# Shaping a nanobody against an HNH endonuclease

The starting nanobody covers a lysine-bearing loop and a partly hydrophobic helical patch on its target, an HNH endonuclease from Streptomyces. All structures and binding changes here are computer predictions rather than observations.

Target: MARIRIWIDPFHADGTVCTHAIKPSGKPRDPKSGCTGRKNYQVMCSEHGKVGEPHGLRVLAEPAQSAHRDSHKAVPASNAA

Starting nanobody: QVQLVESVGGLVQPGDSLRLSCAASGPDADFDHMAWFRQVPGKEREFVSHIDDDYDTLYADSVEGRFTISRDSAKRTVYLQMNTLAPEDTAAYYCAAWDDDDPYRSEYPTLVSWGQGTLVTVSS

Co-folded model of the target and the binder:
């Protein structure tokens, strides 16, 4: 694949992606938004979907994001994987 | 530049308690996020606990119920009260601090300020 995106999505407890404005705590800034708060953060890949385990803070998911990005830079096909 | 300085750790016995502190100094030392991490030599650093500027807390499963994080924003200090210590809690403990990201998603790492670490040893 030519272009691969690797990002981190925040998720509510019900598994939906949070697009709401939030406080540093992960709680909604607007209590009437319907947001239940951010439960966890998950590395996402345009080719692999969810990557690895969820994390309680965005900063904790960042090493996994970097590692997955590096795995796409590895020797391009020499392995069975 | 900002400096984070942890208190002296210690050598304790299983079941003991110990309290760590970490003071931030320098320009812009009022952080949204403060946290504790720990590292056993030869292993990767692991998350222990986090507190935000609303005083909401998060704990790693391995320490929840035994450790308590708190902060005093006027003193720019975060604390970790460690109760019921066990040999598996032996590690270098690091204070960490950072501010929120921009509301836009970013593909580069958060800039985290780290302390120099302090050793806690729980004898077996």
């Amino acid at each position: 694949m030519a272009r691969i995106r690797i990002w981190i999505d925040p998720f509510h407890a019900d598994g939906t992606v949070c697009t709401h404005a939030i406080k540093p705590s992960g709680k909604p800034r607007d209590p009437k938004s319907g947001c239940t708060g951010r439960k966890n953060y998950q590395v996402m890949c345009s080719e692999h979907g969810k990557v690895g385990e969820p994390h309680g803070l965005r900063v904790l998911a960042e090493p996994a994001q970097s590692a997955h990005r590096d795995s796409h830079k590895a020797v391009p096909a020499s392995n069975a994987a | 530049q900002v400096q984070l300085v942890e208190s002296v750790g210690g050598l304790v016995q299983p079941g003991d308690s110990l309290r760590l502190s970490c003071a931030a100094s320098g320009p812009d030392a009022d952080f949204d996020h403060m946290a504790w991490f720990r590292q056993v030599p030869g292993k990767e650093r692991e998350f222990v606990s986090h507190i935000d500027d609303d005083y909401d807390t998060l704990y790693a499963d391995s320490v929840e119920g035994r450790f308590t994080i708190s902060r005093d924003s006027a003193k720019r200090t975060v604390y970790l009260q460690m109760n019921t210590l066990a040999p598996e809690d032996t590690a270098a403990y690091y204070c960490a601090a950072w501010d929120d990201d921009d509301p836009y998603r970013s593909e580069y790492p958060t800039l985290v300020s780290w302390g120099q670490g302090t050793l806690v040893t729980v004898s077996s």

Numbering runs sequentially along each chain, without an antibody scheme. Each trial makes replacements in the template, the best nanobody so far, and is compared with it.

## Trial 1

What does Asp101→Tyr in CDR3 do?

Result: Predicted binding is essentially unchanged, so the template stays. Tyrosine cannot form the aspartate's salt bridge with target Arg58, but the variant has no reliable pose to show what happens instead.

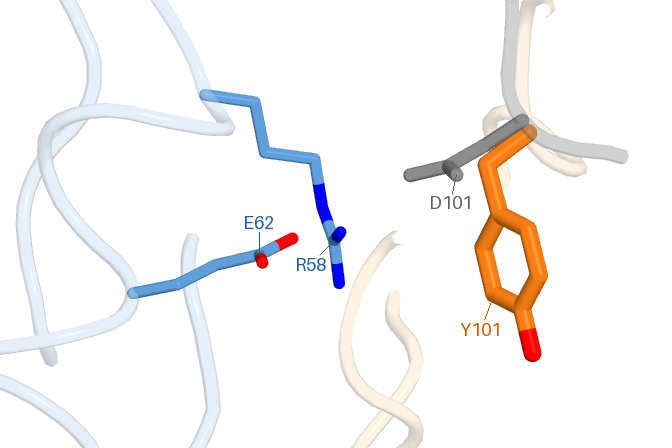
Asp101→Tyr near target Arg58 and Glu62, with the old side chain gray, the new one orange and target residues blue. Throughout, dashed lines are the polar contacts of just the one model drawn; the text goes by what most predictions agree on, which may be fewer bonds.

## Trial 2

How does Leu58→Gln in CDR2 fare?

Result: Predicted affinity holds steady, and leucine stays. Glutamine still rests against target Leu57 but leaves Gly56. The binder's Asp101 also loses its salt bridge, suggesting that neither lost contact is essential.

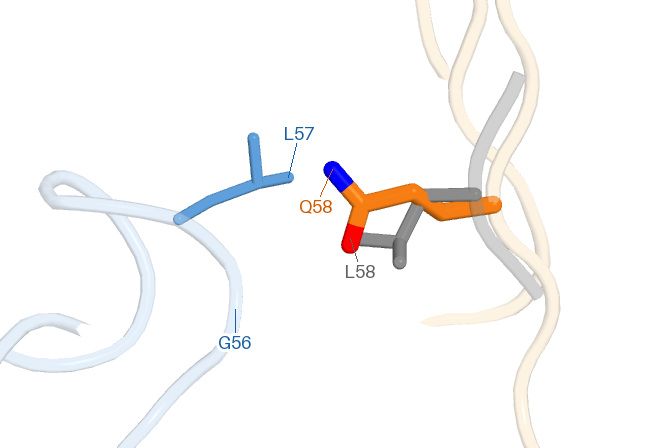
Leu58→Gln beside target Gly56 and Leu57.

## Trial 3

What follows from Asp32→Asn in CDR1 with Asp54→Glu in CDR2?

Result: Predicted binding is about the same, and neither is kept. These conservative replacements preserve their contacts: residue 32 lies against target Pro24, and residue 54 pairs with target Lys23, now also packing against it. The Asp101 salt bridge again disappears.

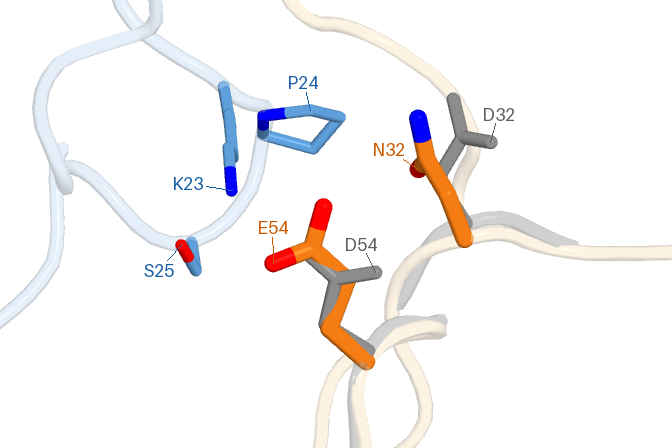
Asp32→Asn and Asp54→Glu with target Lys23, Pro24 and Ser25.

## Trial 4

What about His33→Ile in CDR1, with Asp100→Arg and Ser106→Asp in CDR3?

Result: Predicted binding is weaker, and the template stands. In the template, His33 and Asp100 press against target Pro24, and the Ser106 backbone hydrogen-bonds to target Arg58. The variant's pose is uncertain, and no single replacement can be blamed.

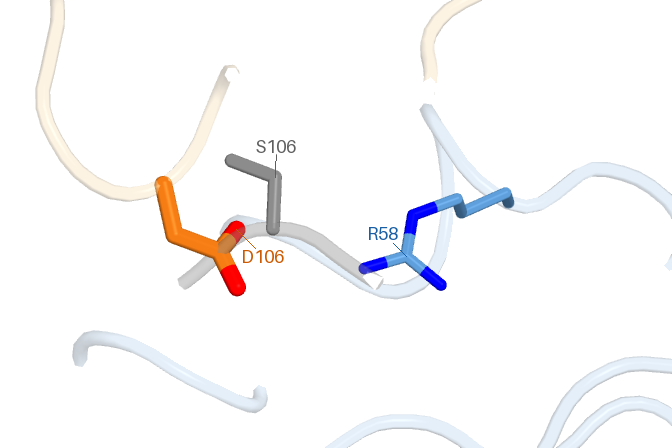
Ser106→Asp near target Arg58, overlaid on the template's pose.

## Trial 5

How do Asp32→Ser, Asp56→Thr in CDR2 and Glu107→Asn in CDR3 act together?

Result: Predicted affinity rises, and all three enter the template. The pose shifts: Ser32 touches target Ser25 as well as Pro24, and the binder's His33 hydrogen-bonds to the backbone of both. Thr56 gives up the aspartate's contacts with target Ser25 and Lys27, while residue 107 stays peripheral. Shedding negative charge may let the binder settle differently, but the credit is shared.

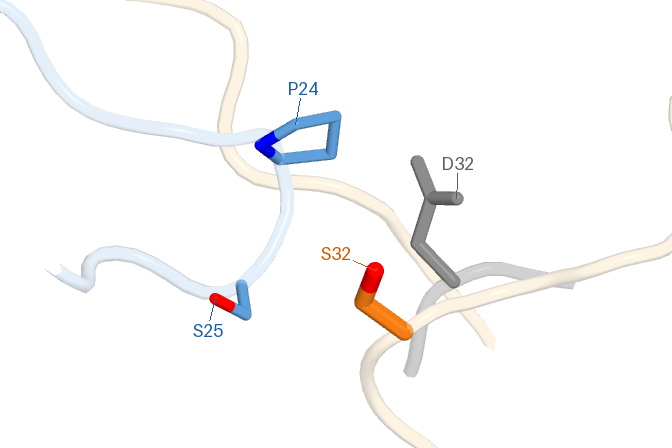
Asp32→Ser beside target Pro24 and Ser25.

## Trial 6

What comes of Asp53→Tyr in CDR2, with Thr110→Ser and Val112→Tyr in CDR3?

Result: Predicted binding is much weaker, and none is kept. Asp53 and Val112 only graze the target, whereas Thr110 packs against target Val59 and hydrogen-bonds to Glu62. Losing its methyl group or adding bulky rings could hurt, but no dependable pose emerges to check this.

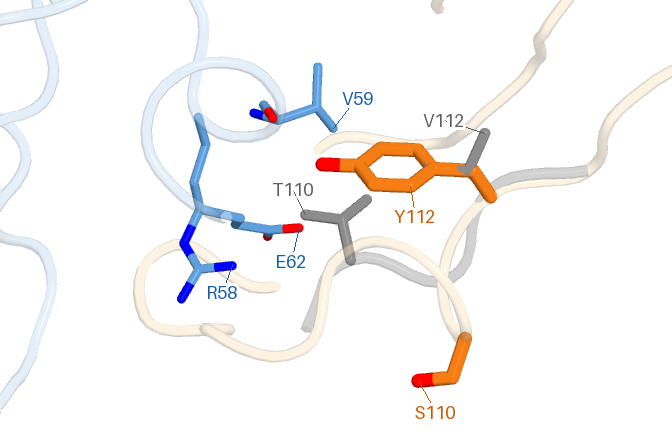
Thr110→Ser and Val112→Tyr near target Arg58, Val59 and Glu62, overlaid on the template's pose.

## Trial 7

What do Asp52→Tyr in CDR2 and Tyr104→Val in CDR3 do?

Result: Predicted affinity falls sharply, so the template stays. The pair removes Asp52's salt bridge with target Lys27 and a ring that brushes target Pro10, Cys18, Thr19 and Arg38. Either could matter, and the variant cannot be placed with confidence.

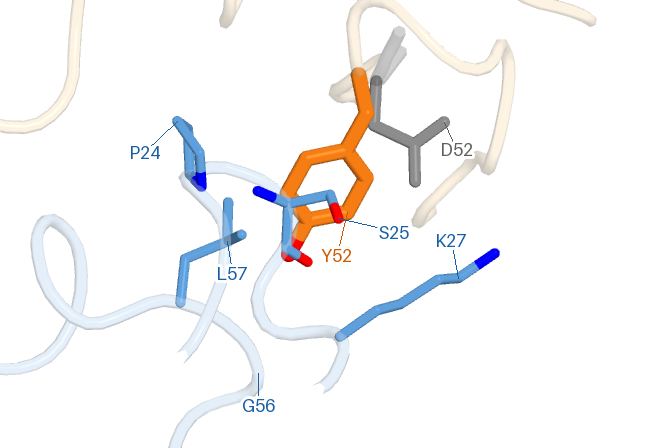
Asp52→Tyr among target Pro24, Ser25, Lys27, Gly56 and Leu57.

## Trial 8

How does Asp99→Tyr in CDR3 fare?

Result: Predicted binding is reduced, and aspartate stays. Aspartate lies against target Pro24, while tyrosine finds no lasting contact. The binder's Ser32 and His33 also lose hold of target Ser25, suggesting that the large ring disturbs the fit around this loop.

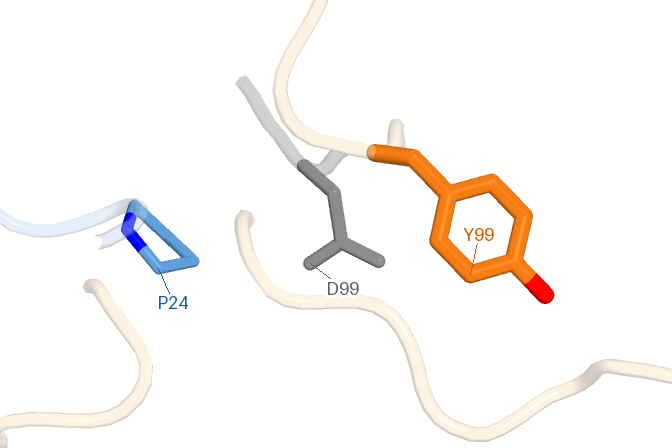
Asp99→Tyr near target Pro24.

## Trial 9

What does Asp54→Glu do alone?

Result: Predicted affinity barely moves, and aspartate stays. In this pose, Asp54 forms a salt bridge with target Lys27. Glutamate keeps only the packing contact, but its negative charge may still suit the nearby lysine.

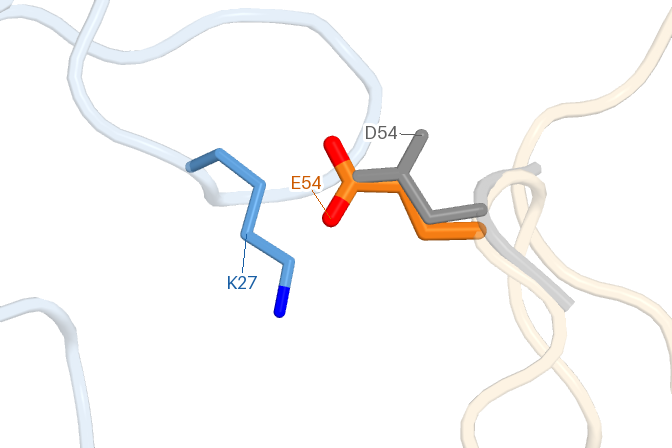
Asp54→Glu beside target Lys27.

## Trial 10

What follows from Asp101→Tyr with Leu111→Ile in CDR3?

Result: Predicted binding is stronger, and both join the template. Neither old side chain holds the target steadily. Tyr101 only grazes target Ile22, Ile111 has no lasting contact, and the binder's Ser32 leaves target Pro24. The contacts do not explain the gain.

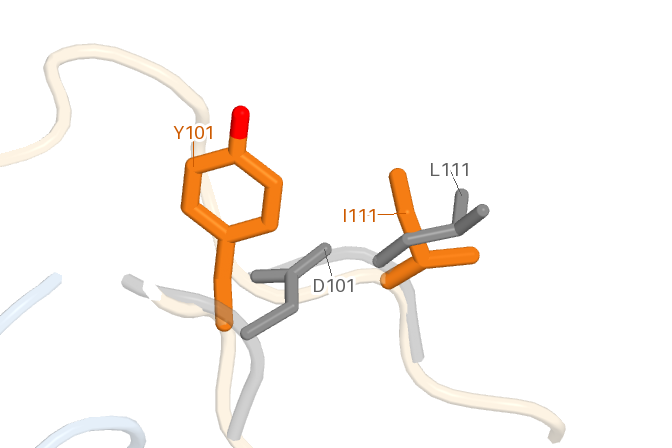
Asp101→Tyr and Leu111→Ile, with no target residue near enough to draw.

## Trial 11

What about Tyr104→Ile?

Result: Predicted binding is effectively unchanged, and tyrosine stays. The ring now lies against target Val17 and Thr19, while isoleucine reaches only Thr19. A sizeable hydrophobic side chain seems sufficient here.

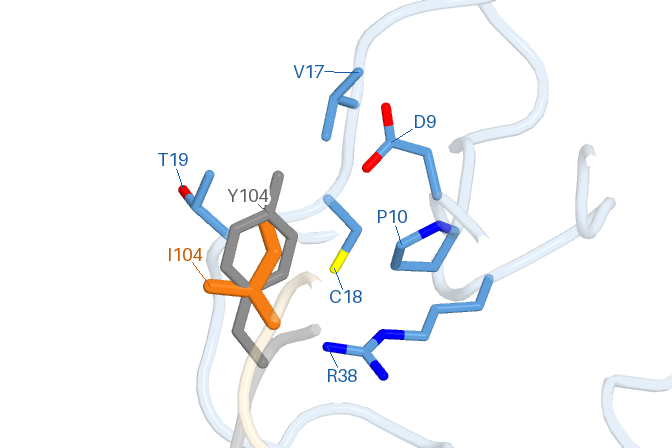
Tyr104→Ile near target Pro10, Val17, Thr19 and Arg38.

## Trial 12

How do Ser106→Gly and Val112→Thr act together?

Result: Predicted binding is improved, and both are carried forward. Glycine keeps the backbone hydrogen bond to target Arg58, and Thr112 loses valine's faint contact with target Val59. Elsewhere, the Tyr101 backbone bonds to target Arg38, Ser32 regains target Pro24, framework Phe37 moves from target Leu60 to Val59, and Asp52 loses its salt bridge. Glycine may help CDR3 settle, though its effect is not isolated.

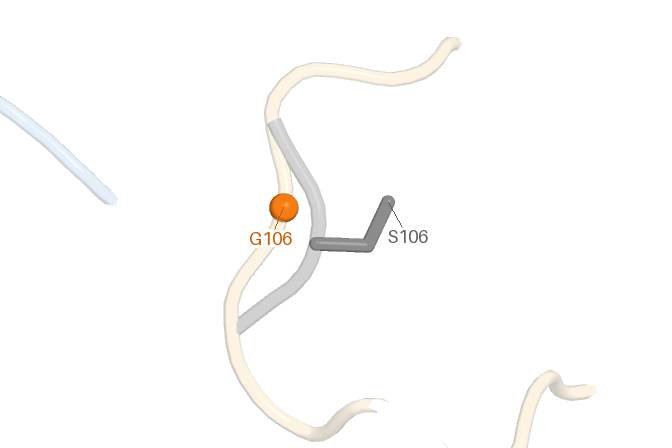
Ser106→Gly, with no target residue near enough to draw.

## Trial 13

What comes of Ser32→Asp with Arg105→Tyr in CDR3?

Result: Predicted binding is far weaker, and neither is kept. Ser32 contacts target Pro24 and Ser25, while Arg105 lies against target Trp7 and forms a salt bridge with Asp9. Tyrosine cannot supply that charge, but the restored Asp32 may also contribute, and the new pose is unreliable.

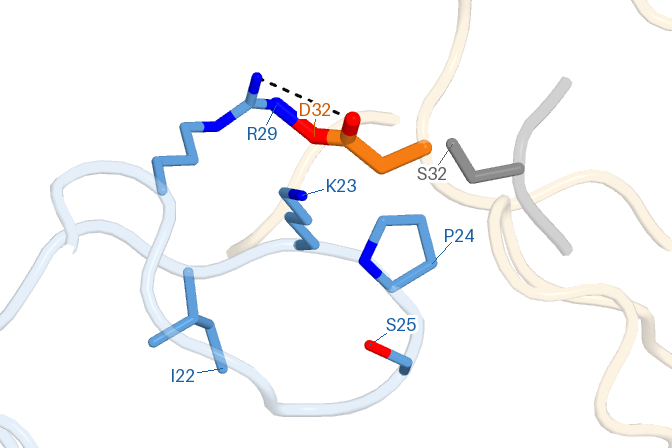
Ser32→Asp near target Lys23, Pro24, Ser25 and Arg29.

## Trial 14

What does Tyr104→Gln do?

Result: Predicted affinity drops steeply, so tyrosine stays. Its ring covers target Pro10, Val17 and Thr19, whereas glutamine makes no steady contact and the pose shifts. Since isoleucine was tolerated in an earlier template, lost hydrophobic character is the likely cause.

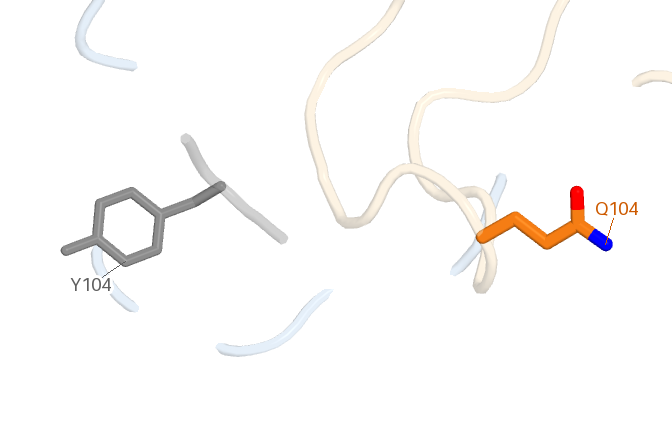
Tyr104→Gln, with the template overlaid on the variant's pose and no target residue near enough to draw.

## Trial 15

How does Pro103→Tyr in CDR3 fare?

Result: Predicted binding is stronger, and Tyr103 enters the template. Proline merely brushes target Arg38. Tyrosine spreads across target Asp9, Pro10, Val17 and Thr19 and hydrogen-bonds to Asp9. A broad ring with a polar tip appears to suit this mixed surface, outweighing losses that include the binder's Asp53 salt bridge with target Lys27.

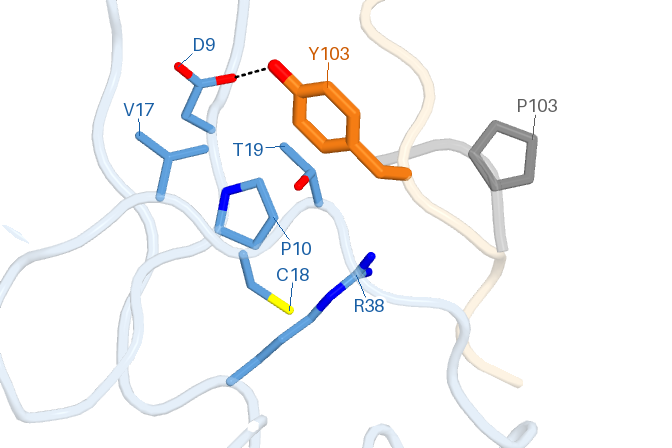
Pro103→Tyr near target Asp9, Pro10, Val17, Thr19 and Arg38.

## Trial 16

What about Asp54→Asn?

Result: Predicted binding is greatly reduced, and aspartate stays. Asparagine is similar in size but cannot form the salt bridge with target Lys27, and no trustworthy pose emerges. Glutamate was tolerated even without that bridge, so negative charge probably matters more than exact geometry.

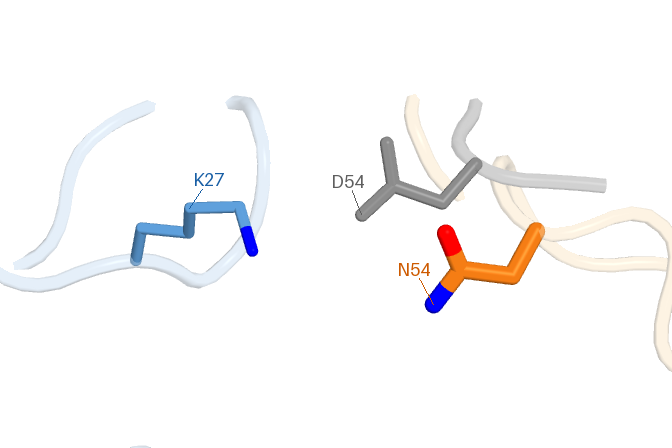
Asp54→Asn near target Lys27.

## Trial 17

What follows from Asp99→Thr with Tyr103→Asn?

Result: Predicted affinity falls sharply, and the template stands. Thr99 still touches target Pro24, but Asn103 loses the ring's hold on target Asp9, Pro10, Val17 and Thr19, and the binder's Tyr104 covers only part of that patch. His33 and Thr110 of the binder also lose hydrogen bonds. Removing the ring is the likelier cause, though Thr99 may contribute.

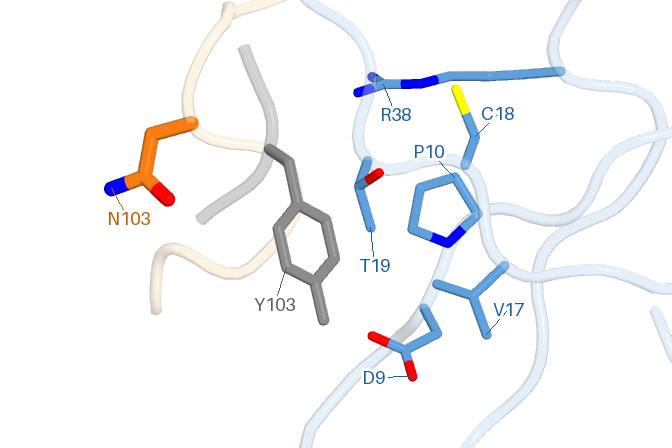
Tyr103→Asn near target Asp9, Pro10, Val17 and Thr19.

## The final design

The best design comes from trial 15. It carries Asp32→Ser, Asp56→Thr, Asp101→Tyr, Pro103→Tyr, Ser106→Gly, Glu107→Asn, Leu111→Ile and Val112→Thr. Its predicted binding is far stronger than the starting nanobody's, with moderate confidence in the modelled interface.

Final nanobody: QVQLVESVGGLVQPGDSLRLSCAASGPDADFSHMAWFRQVPGKEREFVSHIDDDYTTLYADSVEGRFTISRDSAKRTVYLQMNTLAPEDTAAYYCAAWDDYDYYRGNYPTITSWGQGTLVTVSS

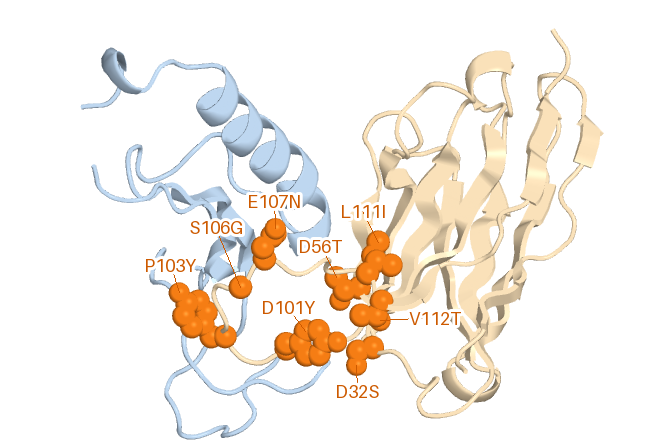
The final complex, with the target pale blue, the binder pale orange and the replaced side chains as orange spheres.

## What this target wants

On the target patch formed by Asp9, Pro10, Val17 and Thr19, the predictions favor tyrosine at binder position 103, with a large hydrophobic neighbor at 104. Beside them, the binder's positive Arg105 meets target Trp7 and Asp9.

Along the target loop around Pro24, they favor an acid at binder position 54, facing target Lys27. The binder's Ser32, His33, Asp99 and Asp100 fit against this loop, and Asp102 pairs with target Arg29.

On the target's Leu57 to Glu62 stretch, the binder's Phe37, Phe47, His50, Leu58, Trp98 and Ile111 supply packing, while Tyr108 and Thr110 add hydrogen bonds. Most of these were never varied alone.

The predictions argue against asparagine at binder position 54, glutamine at 104 and tyrosine at 99. Removing Tyr103, Arg105 or Thr110 also looks risky, although each was removed only alongside other replacements.